Side-chain changes in a minibinder directed at a RES domain-containing protein

The target was a RES domain-containing protein from Acidobacteriota, represented by this sequence: MKASQAAIATLPRRAESRTWFRAIQTRHLGTALAVAHTNTVTSRFSGATPNQPGHQILYLAENPMVALLEVQALLGQPTTPGGLVPQPRASWTVLNASVNLQQLVDLTDLAAQAALETSAQELTGDWVGYRLRGPHTTVSQPTGLAPTHELGHELYQAPDLEGFRTLSAKAPYHEALVVFPQKLQPGAVSWFNPLRQRTETLPE

The starting design was a minibinder of 70 residues: QSGWILIFRLIPASEPPDENTVPLDDDYKVRFLLIGNDLSPEERAALAELKAFITERTRARLAAAERARR

Co-folded model of the target and the binder:
């Protein structure tokens, strides 16, 4: 991967205006678009930790089924003690969000992947294993950061970029949207909360 | 502006039936709660497909668990 400001500057920027989806456990519904804590939580495109905070990040899915696959389904693995035992109080919520971005790059585009010297496999691959690597590994590439962490940092630093489209790791041939909450224009992401009968937005 | 949420939960089959539940096996059913206003025909069709996806995925998980207990 060659995630540089020069390479990113070659990528076409597009508007994005459509519905995207998020799945959460229902107990978290009051915080469905809460992103303040995400600058200290490691994810695929953010290497942030409590000791080394980063940028805020929000993940959305192409459709509701992809959103559910990304959160690993209603039931756990068959051999997991809590996975197949009935959990009557456990419930999931799928919601739709209105997305209106002016500045998006599309990493599902093969030309964009070529410009970044990356691939679908690298964009969707295991990123957790890189976090476990430290200065004590015998591998010549021992960092705490996956290639997608470096890419996410550089994309965040790119001027005016509100987010990017990428491939879903959990749903082959489907898409995810990665949003930078701190870089959004007003009204860029919203959802109508039918329980409260009001629109909630990012930015707030 | 149209908005919806779909809530779903696995519940015991012994709970009273209603129009918002779908049987899964002898032990379990899934309950759906759709909250939303002014859904388009396209949204209604997509939600029906989503409910079917959830139902079938949950049935498959329960069946796999039954086989693993043998």

Every structure described here, and every gain, loss or lack of change in binding, was estimated by computation rather than measured.

The first mutant carried L10→P in the binder's first strand, where the leucine had rested against target P86. Introducing the proline produced a large decline in predicted binding, and the starting design remained the incumbent, the best design so far. The mutant could not be placed reliably on the target. Proline lacks an amide hydrogen and fits poorly in strands, so it may have distorted a segment that paired with the target's backbone.

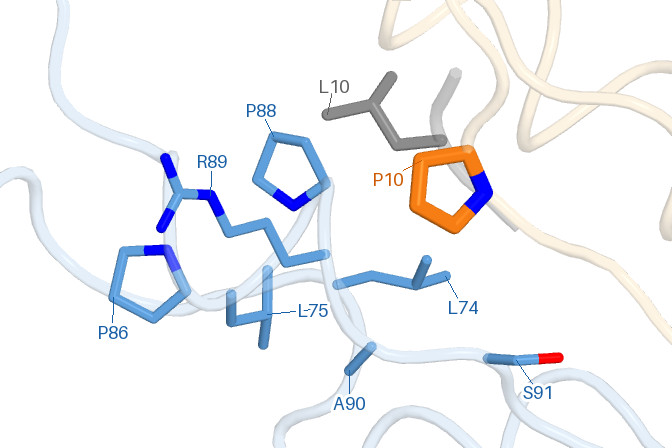
L10→P near target L75, P86 and R89, with the old side chain in gray, the new one in orange and target residues in blue. Each close-up shows one of several predicted models, with close polar atoms joined by dashes; the text counts only contacts that most of the models share.

The change L50→M altered a position in the binder's helix that had touched P64 and M65 on a target helix. With methionine there, the prediction was for looser binding. M50 kept target P64 but exchanged M65 for V94. Elsewhere, binder R61 gained a hydrogen bond to target Q72, and binder W4 lost its packing against target N96. The more flexible methionine perhaps fitted this patch less snugly than branched leucine.

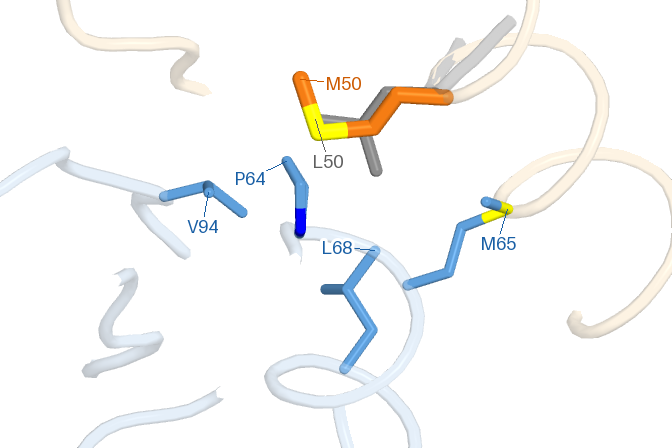
L50→M beside target P64, M65, L68 and V94.

In S2→R/R61→T, the binder's loop serine had made no lasting contact with the target, while its helical arginine had lain against target L75. Predicted affinity was higher, and this mutant became the incumbent on which subsequent changes were made. R2 only grazed target F192, and T61 retained target L75. Binder F8 gained a backbone hydrogen bond to target S91. Along the binder's helix, F53 and R57 replaced T58 against target L74, and F53 left target L68. The benefit may have come from this resettling, but it could not be assigned to either change.

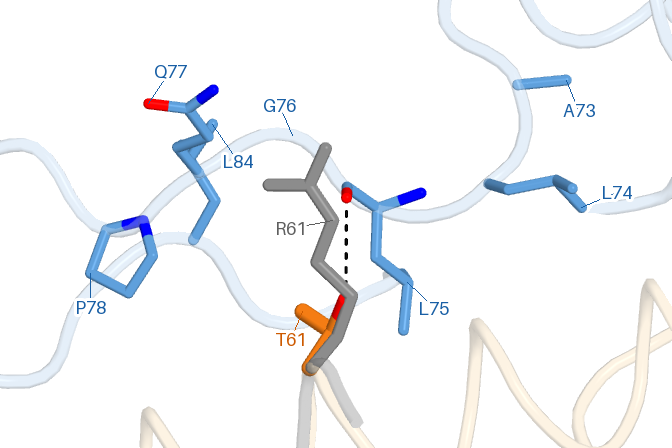
R61→T with target L74, L75 and L84 among the surrounding residues.

The pair F53→Y/L62→S lay in the binder's helix, where F53 had contacted target M65, L69 and L74, and L62 had met target P86. Carrying both changes, the modelled complex appeared far less stable than the incumbent. No dependable binding geometry emerged. Each change brought a hydroxyl group to a nonpolar contact, which could have made burial costly, although their effects were not separated.

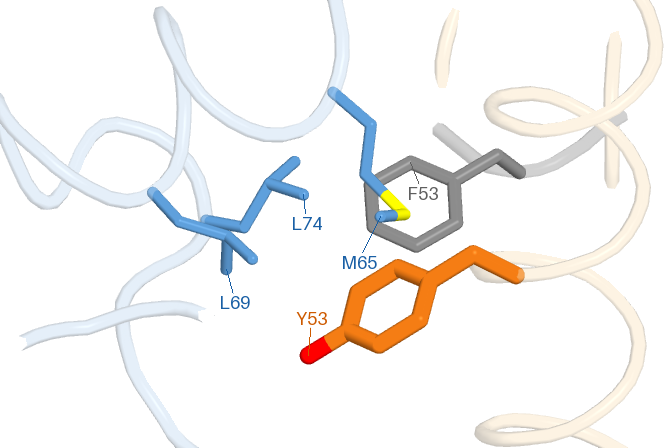
F53→Y facing target M65, L69 and L74.

The next mutant was W4→Q/I35→W. Binder W4, in the loop preceding the first strand, had covered target F21, P64, V94 and N96, and I35, in the third strand, had touched target P194 and L195. The mutant was predicted to be a much worse binder. Q4 made only a backbone hydrogen bond to target N96, W35 kept the isoleucine's partners, and binder I5 lost target W191. Removal of the broad aromatic ring at position 4 was a plausible cause, though added bulk at position 35 may have contributed.

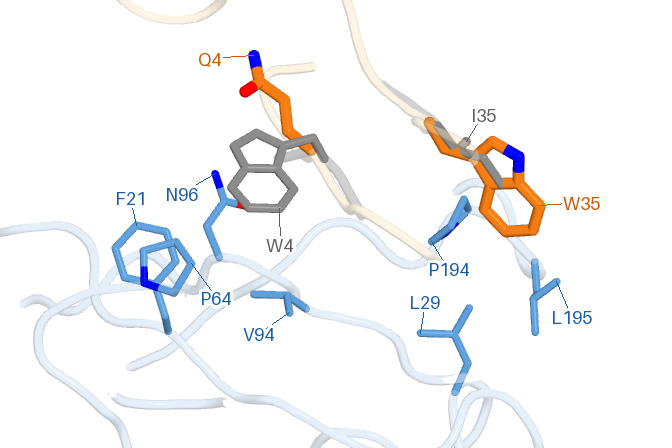
W4→Q/I35→W with target F21, P64, V94, N96, P194 and L195.

In the binder's helix, F53→H/A65→Y replaced the phenylalanine lying on target M65, L69 and L74 and an alanine that skimmed target G82, L84 and V85. Set against the incumbent, this mutant was expected to bind more weakly. H53 held only target M65, while Y65 settled against target V85. The smaller, more polar histidine probably gave up useful contact with the two leucines, but a cost from the tyrosine could not be excluded.

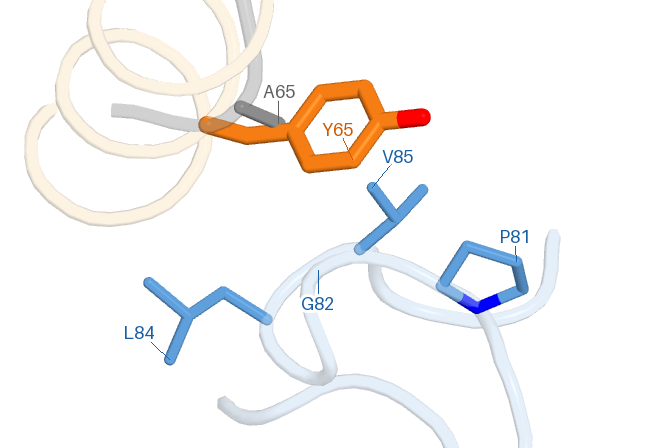
A65→Y next to target P81, G82, L84 and V85.

The change R2→K exchanged one basic residue for another in the binder's N-terminal loop, where arginine had made glancing contact with target F192. Introducing lysine gave no appreciable shift in computed binding, and the incumbent kept R2. The lysine met target F192 just as lightly, as might be expected of two long, positive side chains at the rim of an interface.

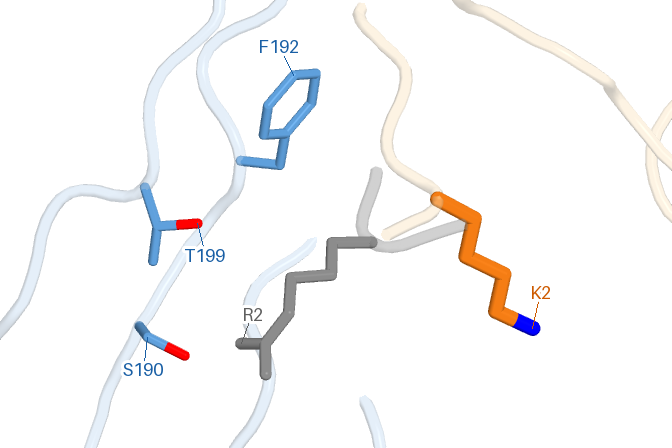
R2→K near target S190, F192 and T199.

The mutant L6→K altered a residue of the binder's first strand whose main chain had been hydrogen-bonded to that of target V94. When lysine was introduced, predicted binding became far looser. The model gave no trustworthy arrangement of the two chains. Lysine can form the same backbone bonds as leucine, so the likely fault lay with its charged side chain, which may have disturbed the nonpolar packing that held the strand in position.

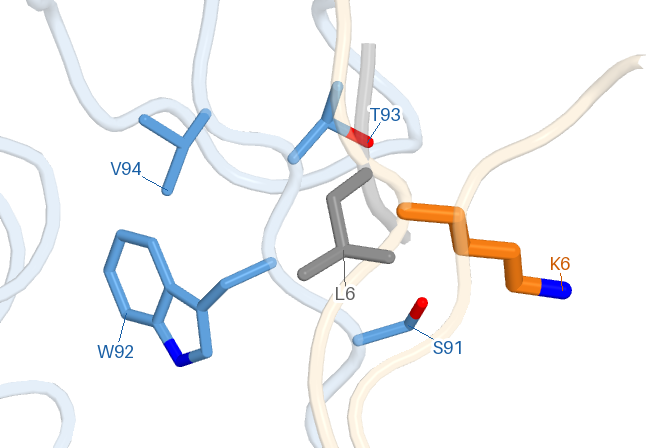
L6→K alongside target S91, W92, T93 and V94.

With W4→D, the binder's loop tryptophan, which had spanned target F21, P64, V94 and N96, was changed on its own. Computed affinity was much lower than the incumbent's. Like glutamine before it, aspartate made a backbone hydrogen bond to target N96 but none of the packing contacts. A small polar group apparently could not stand in for an indole on this largely hydrophobic surface, which suggested that losing W4 could also have accounted for the result of W4→Q/I35→W.

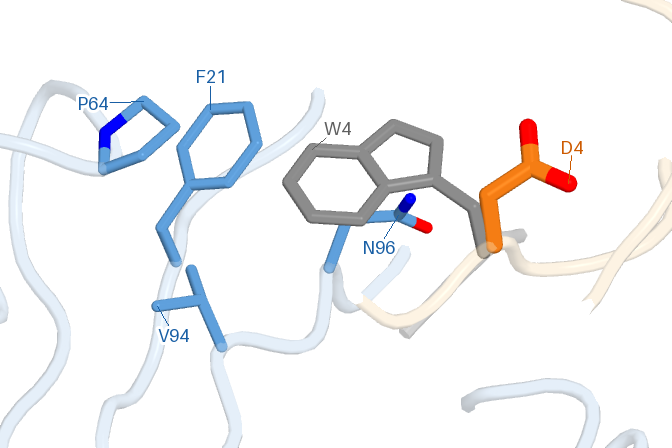
W4→D with target F21, P64, V94 and N96.

The change F53→W enlarged the aromatic residue with which the binder's helix met target M65, L69 and L74. The modelled complex appeared about as stable as the incumbent, and the change was not adopted. W53 preserved those contacts and also reached target L68. The site seemed to accept a larger ring that remained mostly hydrophobic, although the added contact brought no evident benefit.

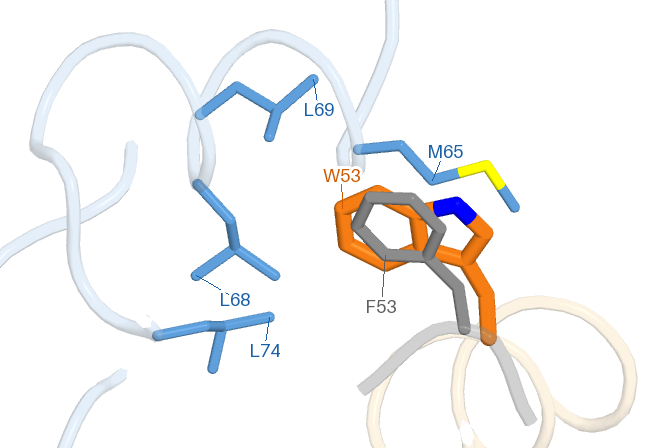
F53→W against target M65, L68, L69 and L74.

Further along the binder's first strand, P12→L replaced a proline that had just brushed target R89. The prediction marked this as a probably neutral change, and the incumbent stood. L12 formed no persistent contact with the target, so the position presumably contributed little with either residue.

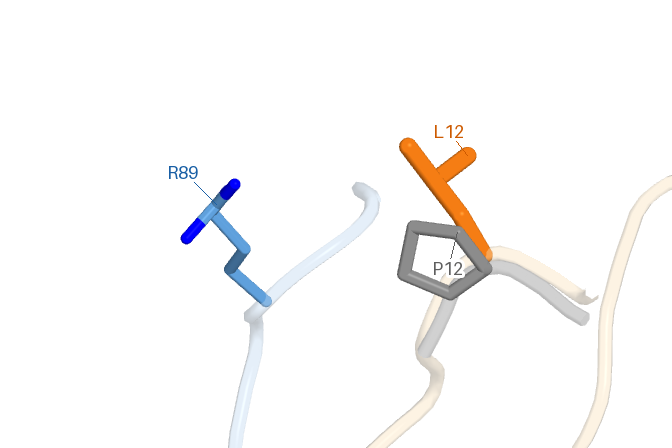
P12→L in the vicinity of target R89.

The mutant L10→K/R69→Y combined changes in the binder's first strand and at the end of its helix. L10 had leaned on target P86 and shared a backbone hydrogen bond with target R89, whereas R69 had scarcely reached target G82. Compared with the incumbent, the mutant was predicted to bind far more weakly. Its position on the target was left uncertain. A positive charge between nonpolar P86 and basic R89 of the target was a reasonable suspect, but the lysine was not tested alone.

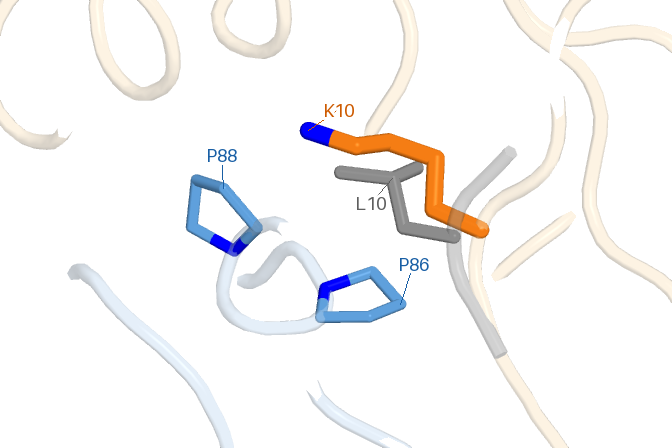
L10→K beside target P86 and P88.

In I7→Y/L50→F, aromatic rings replaced the binder's strand residue I7, which had contacted target T26 and T93, and its helix residue L50, which had contacted target P64 and M65. Introducing the pair brought a steep decline in predicted binding. There was no reliable model of the complex from which to read contacts. Either ring, or both, may have been too bulky for a space previously filled by an aliphatic side chain.

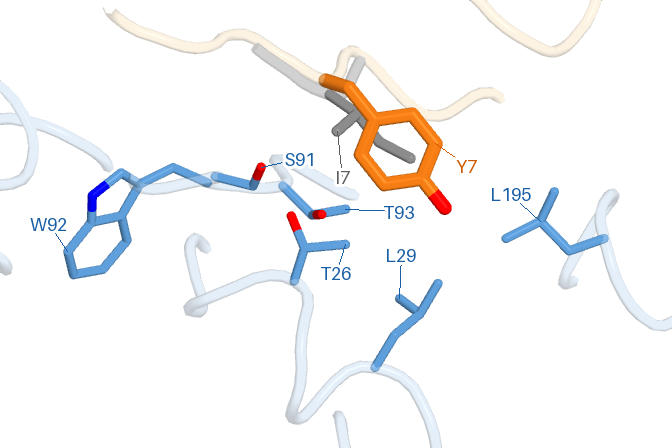
I7→Y among target T26, L29, T93 and L195.

The pair I5→W/L62→M changed a residue of the binder's first strand that had nestled against target L95, W191, P194 and L195, and a helical leucine that had touched target P86. With both in place, predicted binding held about steady, and neither was carried forward. W5 added target L29, T93 and N193 to the isoleucine's contacts, while M62 drew almost clear of target P86. Binder A65 gained target L84, but binder W4 and I7 lost target P64 and T26, respectively. These gains and losses may have cancelled.

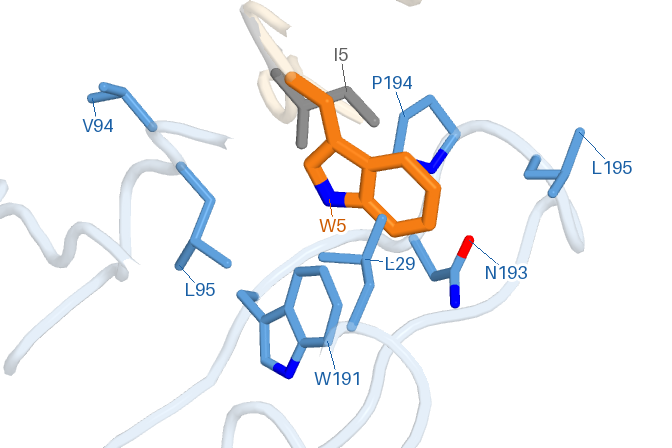
I5→W surrounded by target L29, L95, W191, P194 and L195.

The change I5→R placed a charge at the same strand position, where isoleucine had faced target L95, W191, P194 and L195. Modelled affinity fell far below that of the incumbent. R5 touched target L29, T93, L95 and P194 but no longer W191 or L195, and binder F8 lost its backbone hydrogen bond to target S91. Since a mutant bearing tryptophan here had been tolerated, charge in a hydrophobic pocket was a likelier explanation than size.

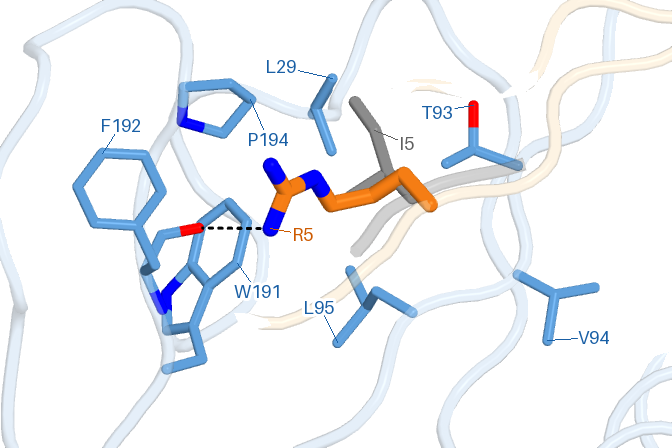
I5→R with target L29, T93, L95, W191 and P194.

The mutant L10→E put an acid in place of the binder's strand leucine, which had packed against target P86 and paired with the backbone of target R89. Carrying glutamate, the complex was computed to be much less stable than the incumbent. No well-defined bound structure was obtained. Proline, lysine and glutamate at this position had all accompanied large predicted losses, pointing to a need for a nonpolar residue compatible with a strand.

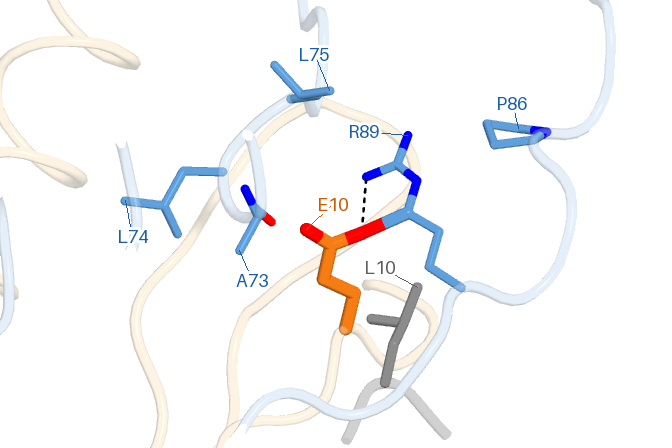
L10→E near target L74, L75, P86 and R89.

The change R9→E reversed the charge of the adjacent residue in the binder's strand, which had lain along target R89 and S91. This mutant was predicted to be a better binder and became the incumbent. E9 kept the same partners. Binder F8 and L10 gained target L75, binder F53 regained target L68, both phenylalanines left target L74, and binder I7 left target T26. Replacing repulsion from target R89 with attraction was the likely reason, although no salt bridge from E9 was seen.

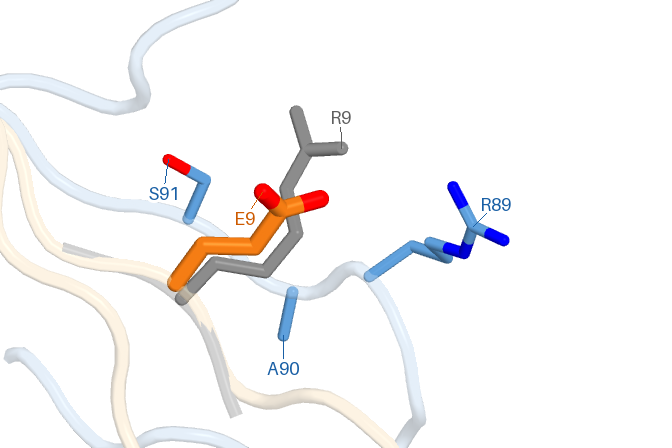
R9→E alongside target R89, A90 and S91.

The best design overall therefore carried S2→R/R9→E/R61→T. Its interface was modelled with confidence, and it was predicted to bind far better than the starting design. Its sequence was: QRGWILIFELIPASEPPDENTVPLDDDYKVRFLLIGNDLSPEERAALAELKAFITERTRATLAAAERARR

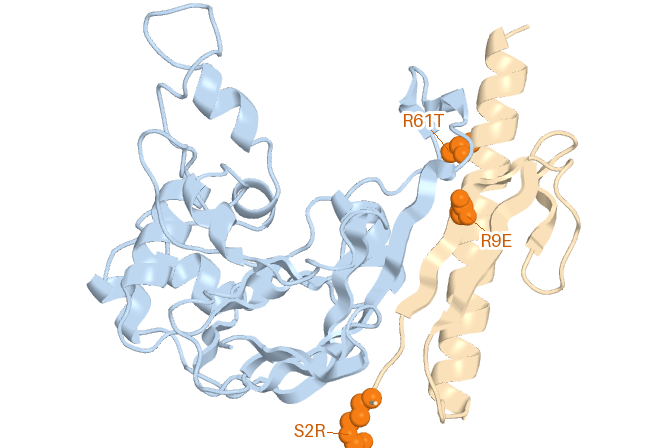
The whole final complex, with the target in pale blue, the binder in pale orange and the side chains of S2→R/R9→E/R61→T as orange spheres.

Taken together, the predictions favored a binder strand that paired, backbone to backbone, with the target strand running from R89 to N96, with hydrophobic side chains supporting it. They favored a large aromatic at binder position 4, over target F21, P64 and V94, and a nonpolar residue at position 5, against target L95, W191 and P194. Leucine was preferred to the alternatives tried at position 6 and at position 10, where it met target L75 and P86. Binder F8, never varied, lay on target L68, L75 and W92. Charge was useful at position 9, where glutamate was preferred to arginine beside target R89, a residue that also formed a salt bridge with binder E15 in the final model.

On the binder's helix, the predictions favored leucine at position 50, against target P64, and phenylalanine or tryptophan at position 53, against target M65, L68 and L69. Binder R2 and T61 were supported only as a pair, and the peripheral positions 2 and 12 tolerated lysine and leucine, respectively. The predictions argued against proline within the paired stretch of the strand and against the charged residues tried at positions 4, 5, 6 and 10. More tentatively, because these changes came only in pairs, they also disfavored more polar rings at position 53 and aromatic bulk at positions 7 and 50 together.